# A minibinder against the helical face of RsmD

The binder covers a mostly helical surface on RsmD, a 16S rRNA guanine methyltransferase, here from a Thermoanaerobaculia bacterium. At the centre lies a helix rich in alanine and glycine, with charged residues around its edges. Structures and shifts in binding alike come from computation, and none has been measured.

Target sequence: MRIEAGELKGRAVAVPPGARPTEGRVRGALLSIWSERLPDARFLDLFAASGAVGLEALSRGALEAVFVESGREACKVLERNLRLAPAGATRLVRLAVPEALGALAAAGERFDLVFADPPYAWTVTEVFLNGVAAILATGGELALEHSRRVRPPESGGGLVRREARRYGESALAFYAREP

Starting binder, 77 residues: MSEDDLYTEEDKKEILEYLGELMVKMVKLYKKGEASEKRVEWILKNFAGAVKRMYPELDEEELAKGFREEFDEKYKQ

Computed backbone of the complex, before any changes:
Amino acid sequence: MRIEAGELKGRAVAVPPGARPTEGRVRGALLSIWSERLPDARFLDLFAASGAVGLEALSRGALEAVFVESGREACKVLERNLRLAPAGATRLVRLAVPEALGALAAAGERFDLVFADPPYAWTVTEVFLNGVAAILATGGELALEHSRRVRPPESGGGLVRREARRYGESALAFYAREP
Amino acid sequence: MSEDDLYTEEDKKEILEYLGELMVKMVKLYKKGEASEKRVEWILKNFAGAVKRMYPELDEEELAKGFREEFDEKYKQ
């Protein structure tokens, strides 16, 4: 697959064997929805796999992107793909998502935009939302991709599901703190 | 995803070093009042979880106690 727009447009992104890549329509729609927020944003790509979403965010003006991926083979592919980005713009966290959120919180890191595309067997819970809330910047937002067959939590950690968008068999759910 | 694909010995070493660095940062945030006691406890449980994934034979509660002891020691410094 290739980066679709921005400073990295046209650069090839490798996909780890056996990975389900985020559908290009969903990736394009997400980043269009966030287009005015991406410049200078700190972006977090949870369940990063190839890193395509985080790399697209960087291509479209994000200041930096952090990628969470625990699979050894997926991390090898991701590290190669991250070479497409400017030096210092990326960082890989080699932990599973629950532990990565704890690690990022321990470092005092905060993110403006957080994307999560977990494997369909991975259950999204209020505990997950609590973890995201711990590392979400003021005014920050989480986008969760999920199967349309699954109803993610309405709230957790002070985050509330604000909106959902449907894309065939997939959906995006957006979470933010209430004002 | 296969558990056998996750951790070489070098991976384990790198992760343990990373957790050690994060412990120092967390103590600093706590001393500044930028992390609550509940936040610290949650983070220490996640550190224990990370170690448990690398060493499934270890007891996660004992790991969490060990990280708590390390936190308390570094806080006194």
């Amino acid at each position: 697959m290739r980066i679709e727009a921005g400073e990295l447009k046209g650069r090839a992104v490798a996909v780890p064997p056996g990975a389900r890549p985020t559908e290009g329509r969903v990736r394009g729609a997400l980043l269009s929805i966030w287009s005015e927020r991406l410049p200078d944003a700190r972006f977090l790509d949870l369940f990063a796999a190839s890193g395509a979403v985080g790399l697209e965010a960087l291509s479209r003006g994000a200041l930096e992107a952090v990628f969470v991926e625990s699979g050894r083979e997926a991390c090898k592919v991701l590290e190669r793909n991250l070479r497409l980005a400017p030096a210092g713009a990326t960082r890989l966290v080699r932990l599973a998502v629950p532990e990565a959120l704890g690690a990022l919180a321990a470092a005092g890191e905060r993110f403006d935009l957080v994307f999560a595309d977990p494997p369909y067997a991975w259950t999204v819970t209020e505990v997950f939302l609590n973890g995201v809330a711990a590392i979400l910047a003021t005014g920050g937002e989480l986008a969760l991709e999920h199967s349309r067959r699954v109803r993610p939590p309405e709230s957790g950690g002070g985050l509330v599901r604000r909106e959902a968008r449907r894309y065939g068999e997939s959906a995006l759910a957006f979470y933010a703190r209430e004002p | 995803m296969s558990e056998d694909d996750l951790y070489t010995e070098e991976d384990k070493k790198e992760i343990l070093e990373y957790l050690g660095e994060l412990m120092v940062k967390m103590v600093k945030l706590y001393k500044k009042g930028e992390a609550s006691e509940k936040r610290v406890e949650w983070i220490l449980k996640n550190f224990a979880g990370a170690v448990k994934r690398m060493y499934p034979e270890l007891d996660e509660e004992e790991l969490a106690k060990g990280f708590r002891e390390e936190f308390d020691e570094k806080y006194k410094q």

The central target helix presents Glu99, Gly102, Ala103 and Ala105 to Ala107. Arg72 and Arg94 lie toward one end of the site, Arg110 and Ala134 toward the other. The binder lays two helices across this surface. Each variant is compared with the reference, the best design so far, which is initially the starting binder.

## 1. Tyrosine 18 to isoleucine

Changing tyrosine 18 to isoleucine, in the binder's first helix, is predicted to weaken binding sharply. In the reference the ring rests on target Ala103, whereas the variant cannot be placed with confidence. Isoleucine is hydrophobic too, but it is shorter and probably cannot cover the alanine as a flat ring does.

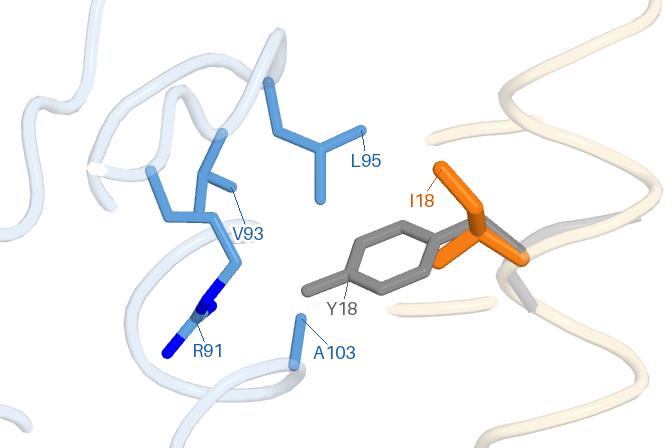
Tyrosine 18 to isoleucine, laid onto the reference pose near Val93, Leu95 and Ala103, with the old side chain gray, the new one orange and target residues blue. The close-ups each come from a single predicted structure, whose polar contacts are dashed; the text goes by what most predictions agree on, which may be fewer bonds.

## 2. Glycine 49 to lysine

With glycine 49 changed to lysine in the second helix, the design comes out far behind in the prediction. Gly49 only grazes target Glu99. A lysine might seem a natural partner for that carboxylate, yet no reliable pose emerges. There may be too little room for a long side chain here.

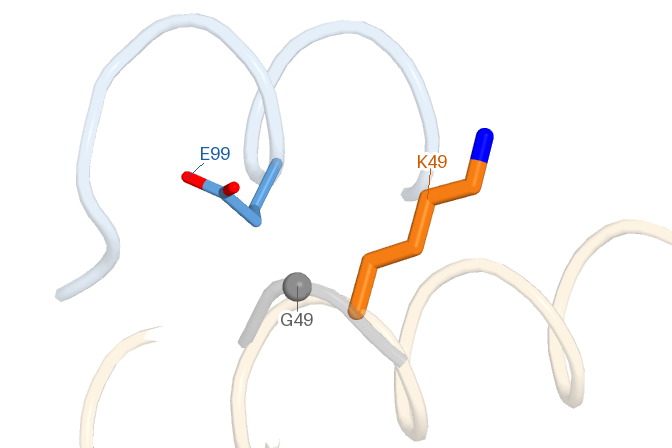
Tried here is glycine 49 to lysine, shown beside target Glu99.

## 3. Tryptophan 42 to tyrosine

Replacing tryptophan 42 with tyrosine gives a much poorer predicted binder. From the second helix, Trp42 spreads over target Leu101, Gly102, Ala105, Gly131 and Ala134; with tyrosine, the docking becomes uncertain. Small target residues leave a shallow hollow for a large side chain, and a single ring presumably fills it less well than the indole.

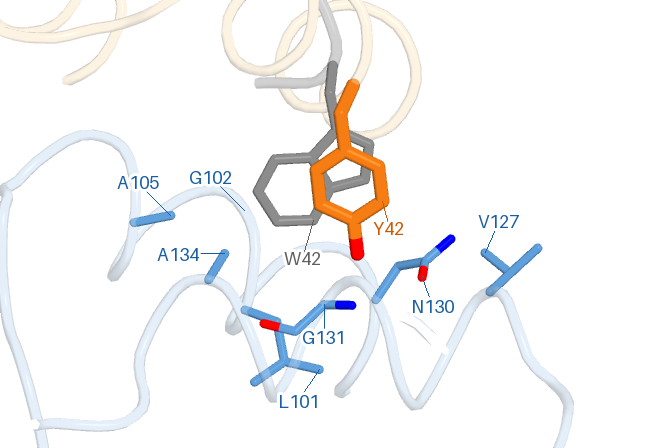
Tryptophan 42 to tyrosine, among target Leu101, Gly102, Ala105, Gly131 and Ala134.

## 4. Isoleucine 43 to tyrosine

The change of isoleucine 43 to tyrosine is predicted to be very harmful. Ile43, next to the tryptophan, sits against target Ala105 and Ala106, and the variant finds no convincing position on the target. The fit there seems to depend on side-chain shape, and tyrosine has quite a different outline.

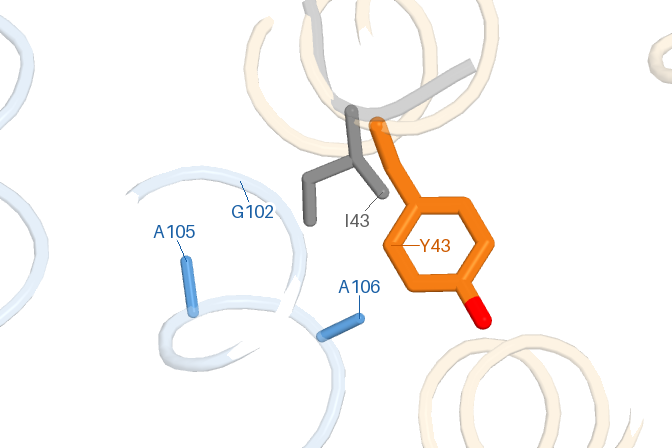
Isoleucine 43 to tyrosine, overlaid on the reference pose by target Gly102, Ala105 and Ala106.

## 5. Glycine 49 to tyrosine

Taking glycine 49 to tyrosine is predicted to diminish binding greatly. The glancing contact with target Glu99 gives way to an unresolved arrangement, as it did with lysine. Two chemically different large residues fare alike, which suggests that bulk is the difficulty, although nothing small is tested.

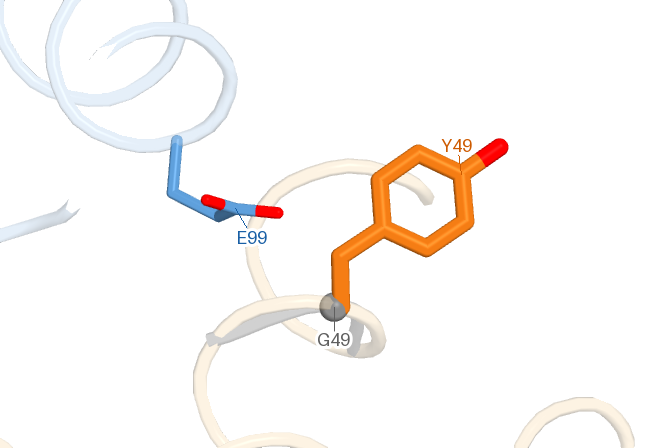
Glycine 49 to tyrosine, superimposed on the reference pose next to target Glu99.

## 6. Phenylalanine 47 to tyrosine

When phenylalanine 47 becomes tyrosine, the variant falls well behind in the prediction. Phe47 leans from the second helix onto target Ala106, and adding just a hydroxyl leaves the complex without a trustworthy pose. Burying a hydroxyl with no hydrogen-bond partner is costly, and that may be what happens here, either at the interface or within the binder.

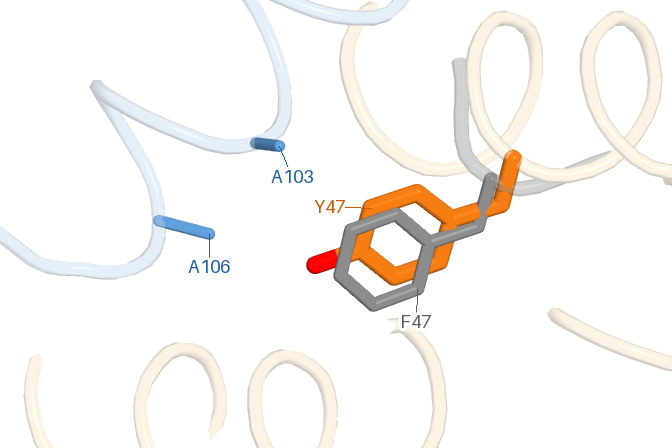
Phenylalanine 47 to tyrosine, with target Ala103 and Ala106.

## 7. Arginine 39 to glutamate

Changing arginine 39 to glutamate is predicted to strengthen binding greatly. Arg39, in the second helix, touches target Ala134 but also brings its positive charge close to target Arg110. Glu39 makes no persistent contact with the target, so the likely benefit is relief of repulsion, which appears to outweigh the lost packing. This variant becomes the reference.

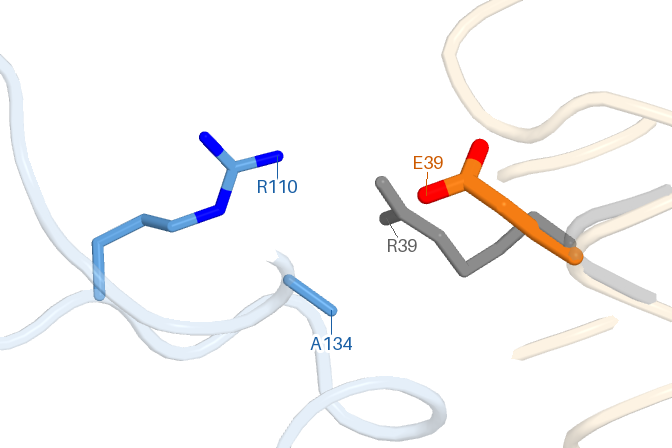
Arginine 39 to glutamate, near target Arg110 and Ala134.

## 8. Leucine 29 to alanine

Shortening leucine 29 to alanine yields a far poorer predicted binder than the new reference. Leu29 reaches from the first helix to target Gly108, while alanine has no lasting contact. Binder Lys25 also loses its hold on target Ala107, so the leucine may help seat this whole stretch of helix.

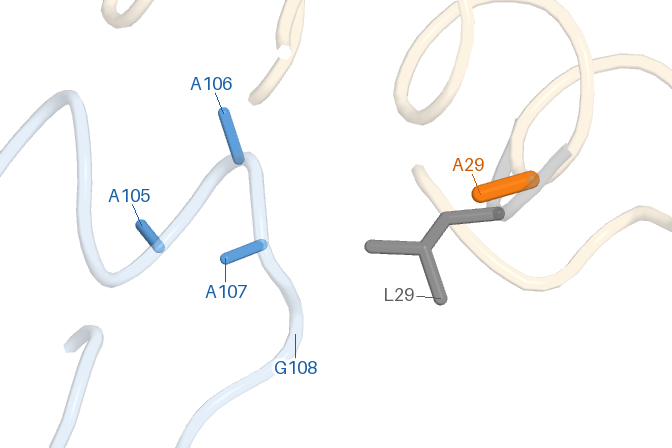
Leucine 29 to alanine, facing target Ala105, Ala106, Ala107 and Gly108.

## 9. Glutamate 21 to lysine

Swapping glutamate 21 for lysine is predicted to weaken binding severely. Glu21, in the first helix, has no regular contact with the target, yet the variant's placement becomes unreliable. The contacts do not explain this. Added positive charge could matter near an arginine-bordered site, or the change could disturb the binder's own helix.

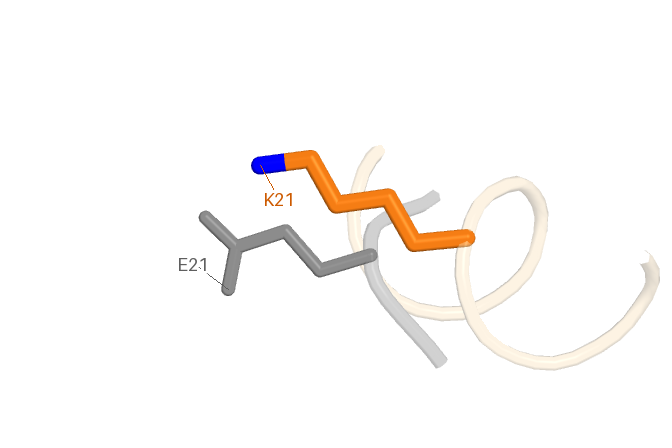
Glutamate 21 to lysine, with no target residue close enough to be drawn.

## 10. Arginine 53 to glycine

With arginine 53 changed to glycine, the design is a much poorer predicted binder. Arg53, in the second helix, lies against target Ala96 and Glu99 and forms a salt bridge with the glutamate. Glycine can supply neither packing nor charge, and no credible pose remains. It may also loosen the helix.

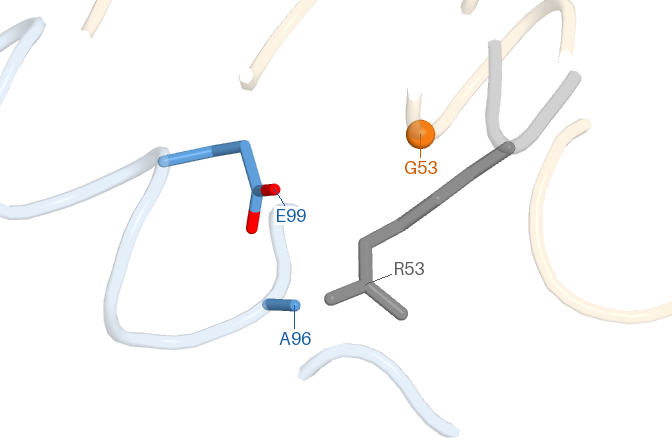
Arginine 53 to glycine, beside target Ala96 and Glu99.

## 11. Arginine 53 to glutamine

Changing arginine 53 to glutamine is predicted to be very harmful. Glutamine suits a helix and can form hydrogen bonds, but again the binder has no well-defined position. Helix stability alone is therefore an unlikely explanation. Both replacements give up the reach and charge that pair Arg53 with target Glu99, which is probably the common cause.

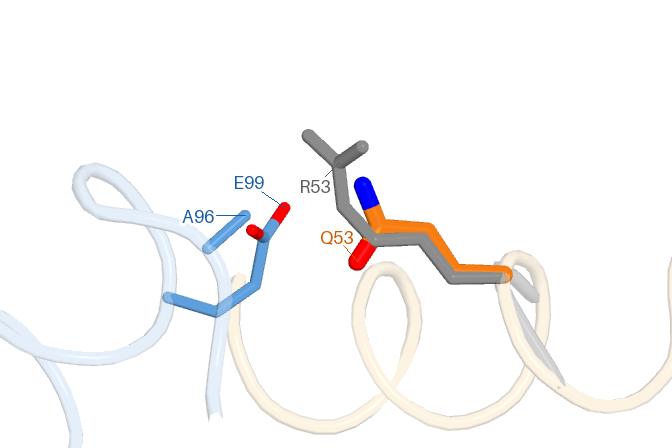
Arginine 53 to glutamine, laid onto the reference pose at target Ala96 and Glu99.

## 12. Tyrosine 7 to glutamine

The variant with tyrosine 7 changed to glutamine comes out far behind in the prediction. Tyr7, in the loop before the first helix, rests on target Arg94; without it the binding mode is uncertain. Aromatic rings pack well against arginine, and glutamine presumably offers too little surface to do the same.

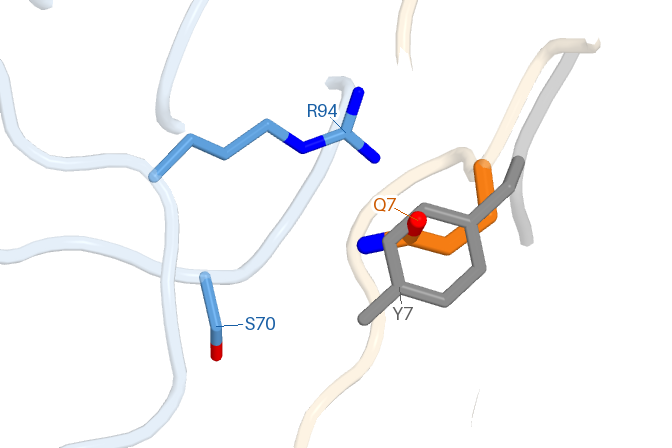
Tyrosine 7 to glutamine, overlaid on the reference pose near target Ser70 and Arg94.

## 13. Alanine 35 to lysine

Replacing alanine 35 with lysine is predicted to boost binding. Ala35, in the loop between the two helices, makes no sustained contact with the target. Lys35 packs against target Ala106 and donates a hydrogen bond to the backbone of Ala105. Carbonyls near the end of a helix are good partners for an amino group, and these gains apparently outweigh the lysine's closeness to target Arg110. The change is carried forward alongside Glu39 in the new reference.

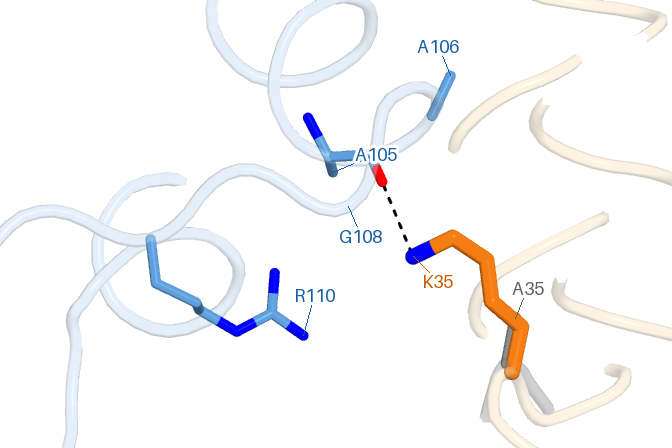
Alanine 35 to lysine, with target Ala105, Ala106, Gly108 and Arg110.

## 14. Isoleucine 43 to leucine

Exchanging isoleucine 43 for leucine is predicted to diminish binding sharply. The packing on target Ala105 and Ala106 gives way to an ill-defined pose, even though the two residues are isomers. Taken with the tyrosine variant, this suggests that the position needs isoleucine's particular shape, branched close to the backbone, and that hydrophobicity alone is not enough.

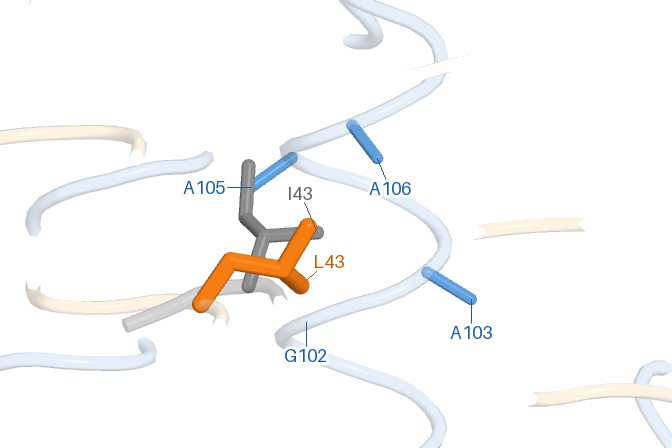
Isoleucine 43 to leucine, against target Gly102, Ala103, Ala105 and Ala106.

## 15. Methionine 26 to phenylalanine

Changing methionine 26 to phenylalanine is predicted to be harmless, with essentially no gain either. Both side chains reach target Ala106 from the first helix, although in the variant binder Lys35 no longer packs on that alanine. One contact may simply be traded for another of similar worth. The reference keeps its methionine.

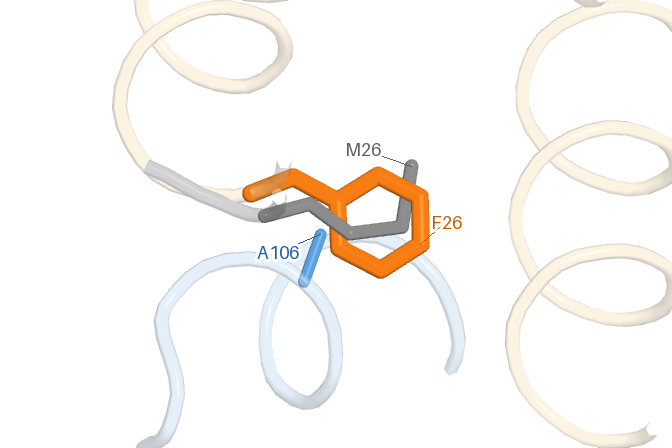
Methionine 26 to phenylalanine, next to target Ala106.

## What this target wants from a binder

The best design carries two changes, arginine 39 to glutamate and alanine 35 to lysine. It is a far better predicted binder than the starting sequence, and its interface is modelled with confidence.

Final binder: MSEDDLYTEEDKKEILEYLGELMVKMVKLYKKGEKSEKEVEWILKNFAGAVKRMYPELDEEELAKGFREEFDEKYKQ

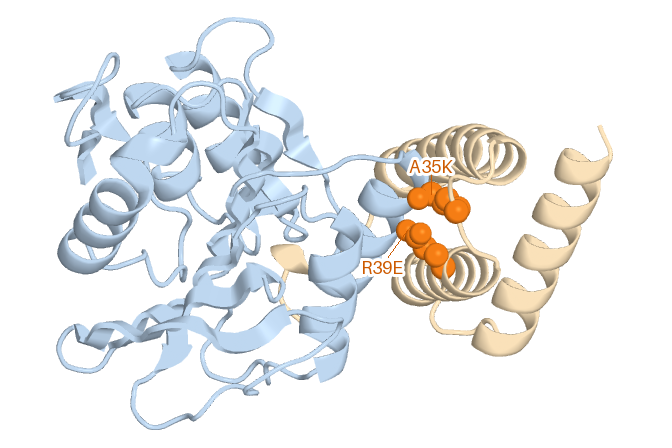
The whole final complex, with the target pale blue, the binder pale orange and the changed side chains, Lys35 and Glu39, as orange spheres.

The predictions favor large, closely fitted hydrophobic side chains over the target's alanines and glycines. On the binder, that means Trp42 in the hollow between Gly102 and Ala134, Ile43 and Phe47 on Ala106, Tyr18 on Ala103 and Leu29 toward Gly108. Even conservative replacements at 42, 43 and 47 are strongly disfavored, whereas position 26 accepts methionine or phenylalanine.

Around the rim, they favor binder Arg53 paired with target Glu99, a ring at position 7 near Arg94, and Lys35 reaching the backbone of Ala105. Binder Asp11 forms salt bridges with Arg72 and Arg94 in both the starting and final models, though it is never varied. The predictions argue against bulk at position 49, lysine in place of Glu21, and arginine at position 39, where glutamate is preferred. Positive charge near target Arg110 seems worth having only when, as with Lys35, it brings useful contacts of its own.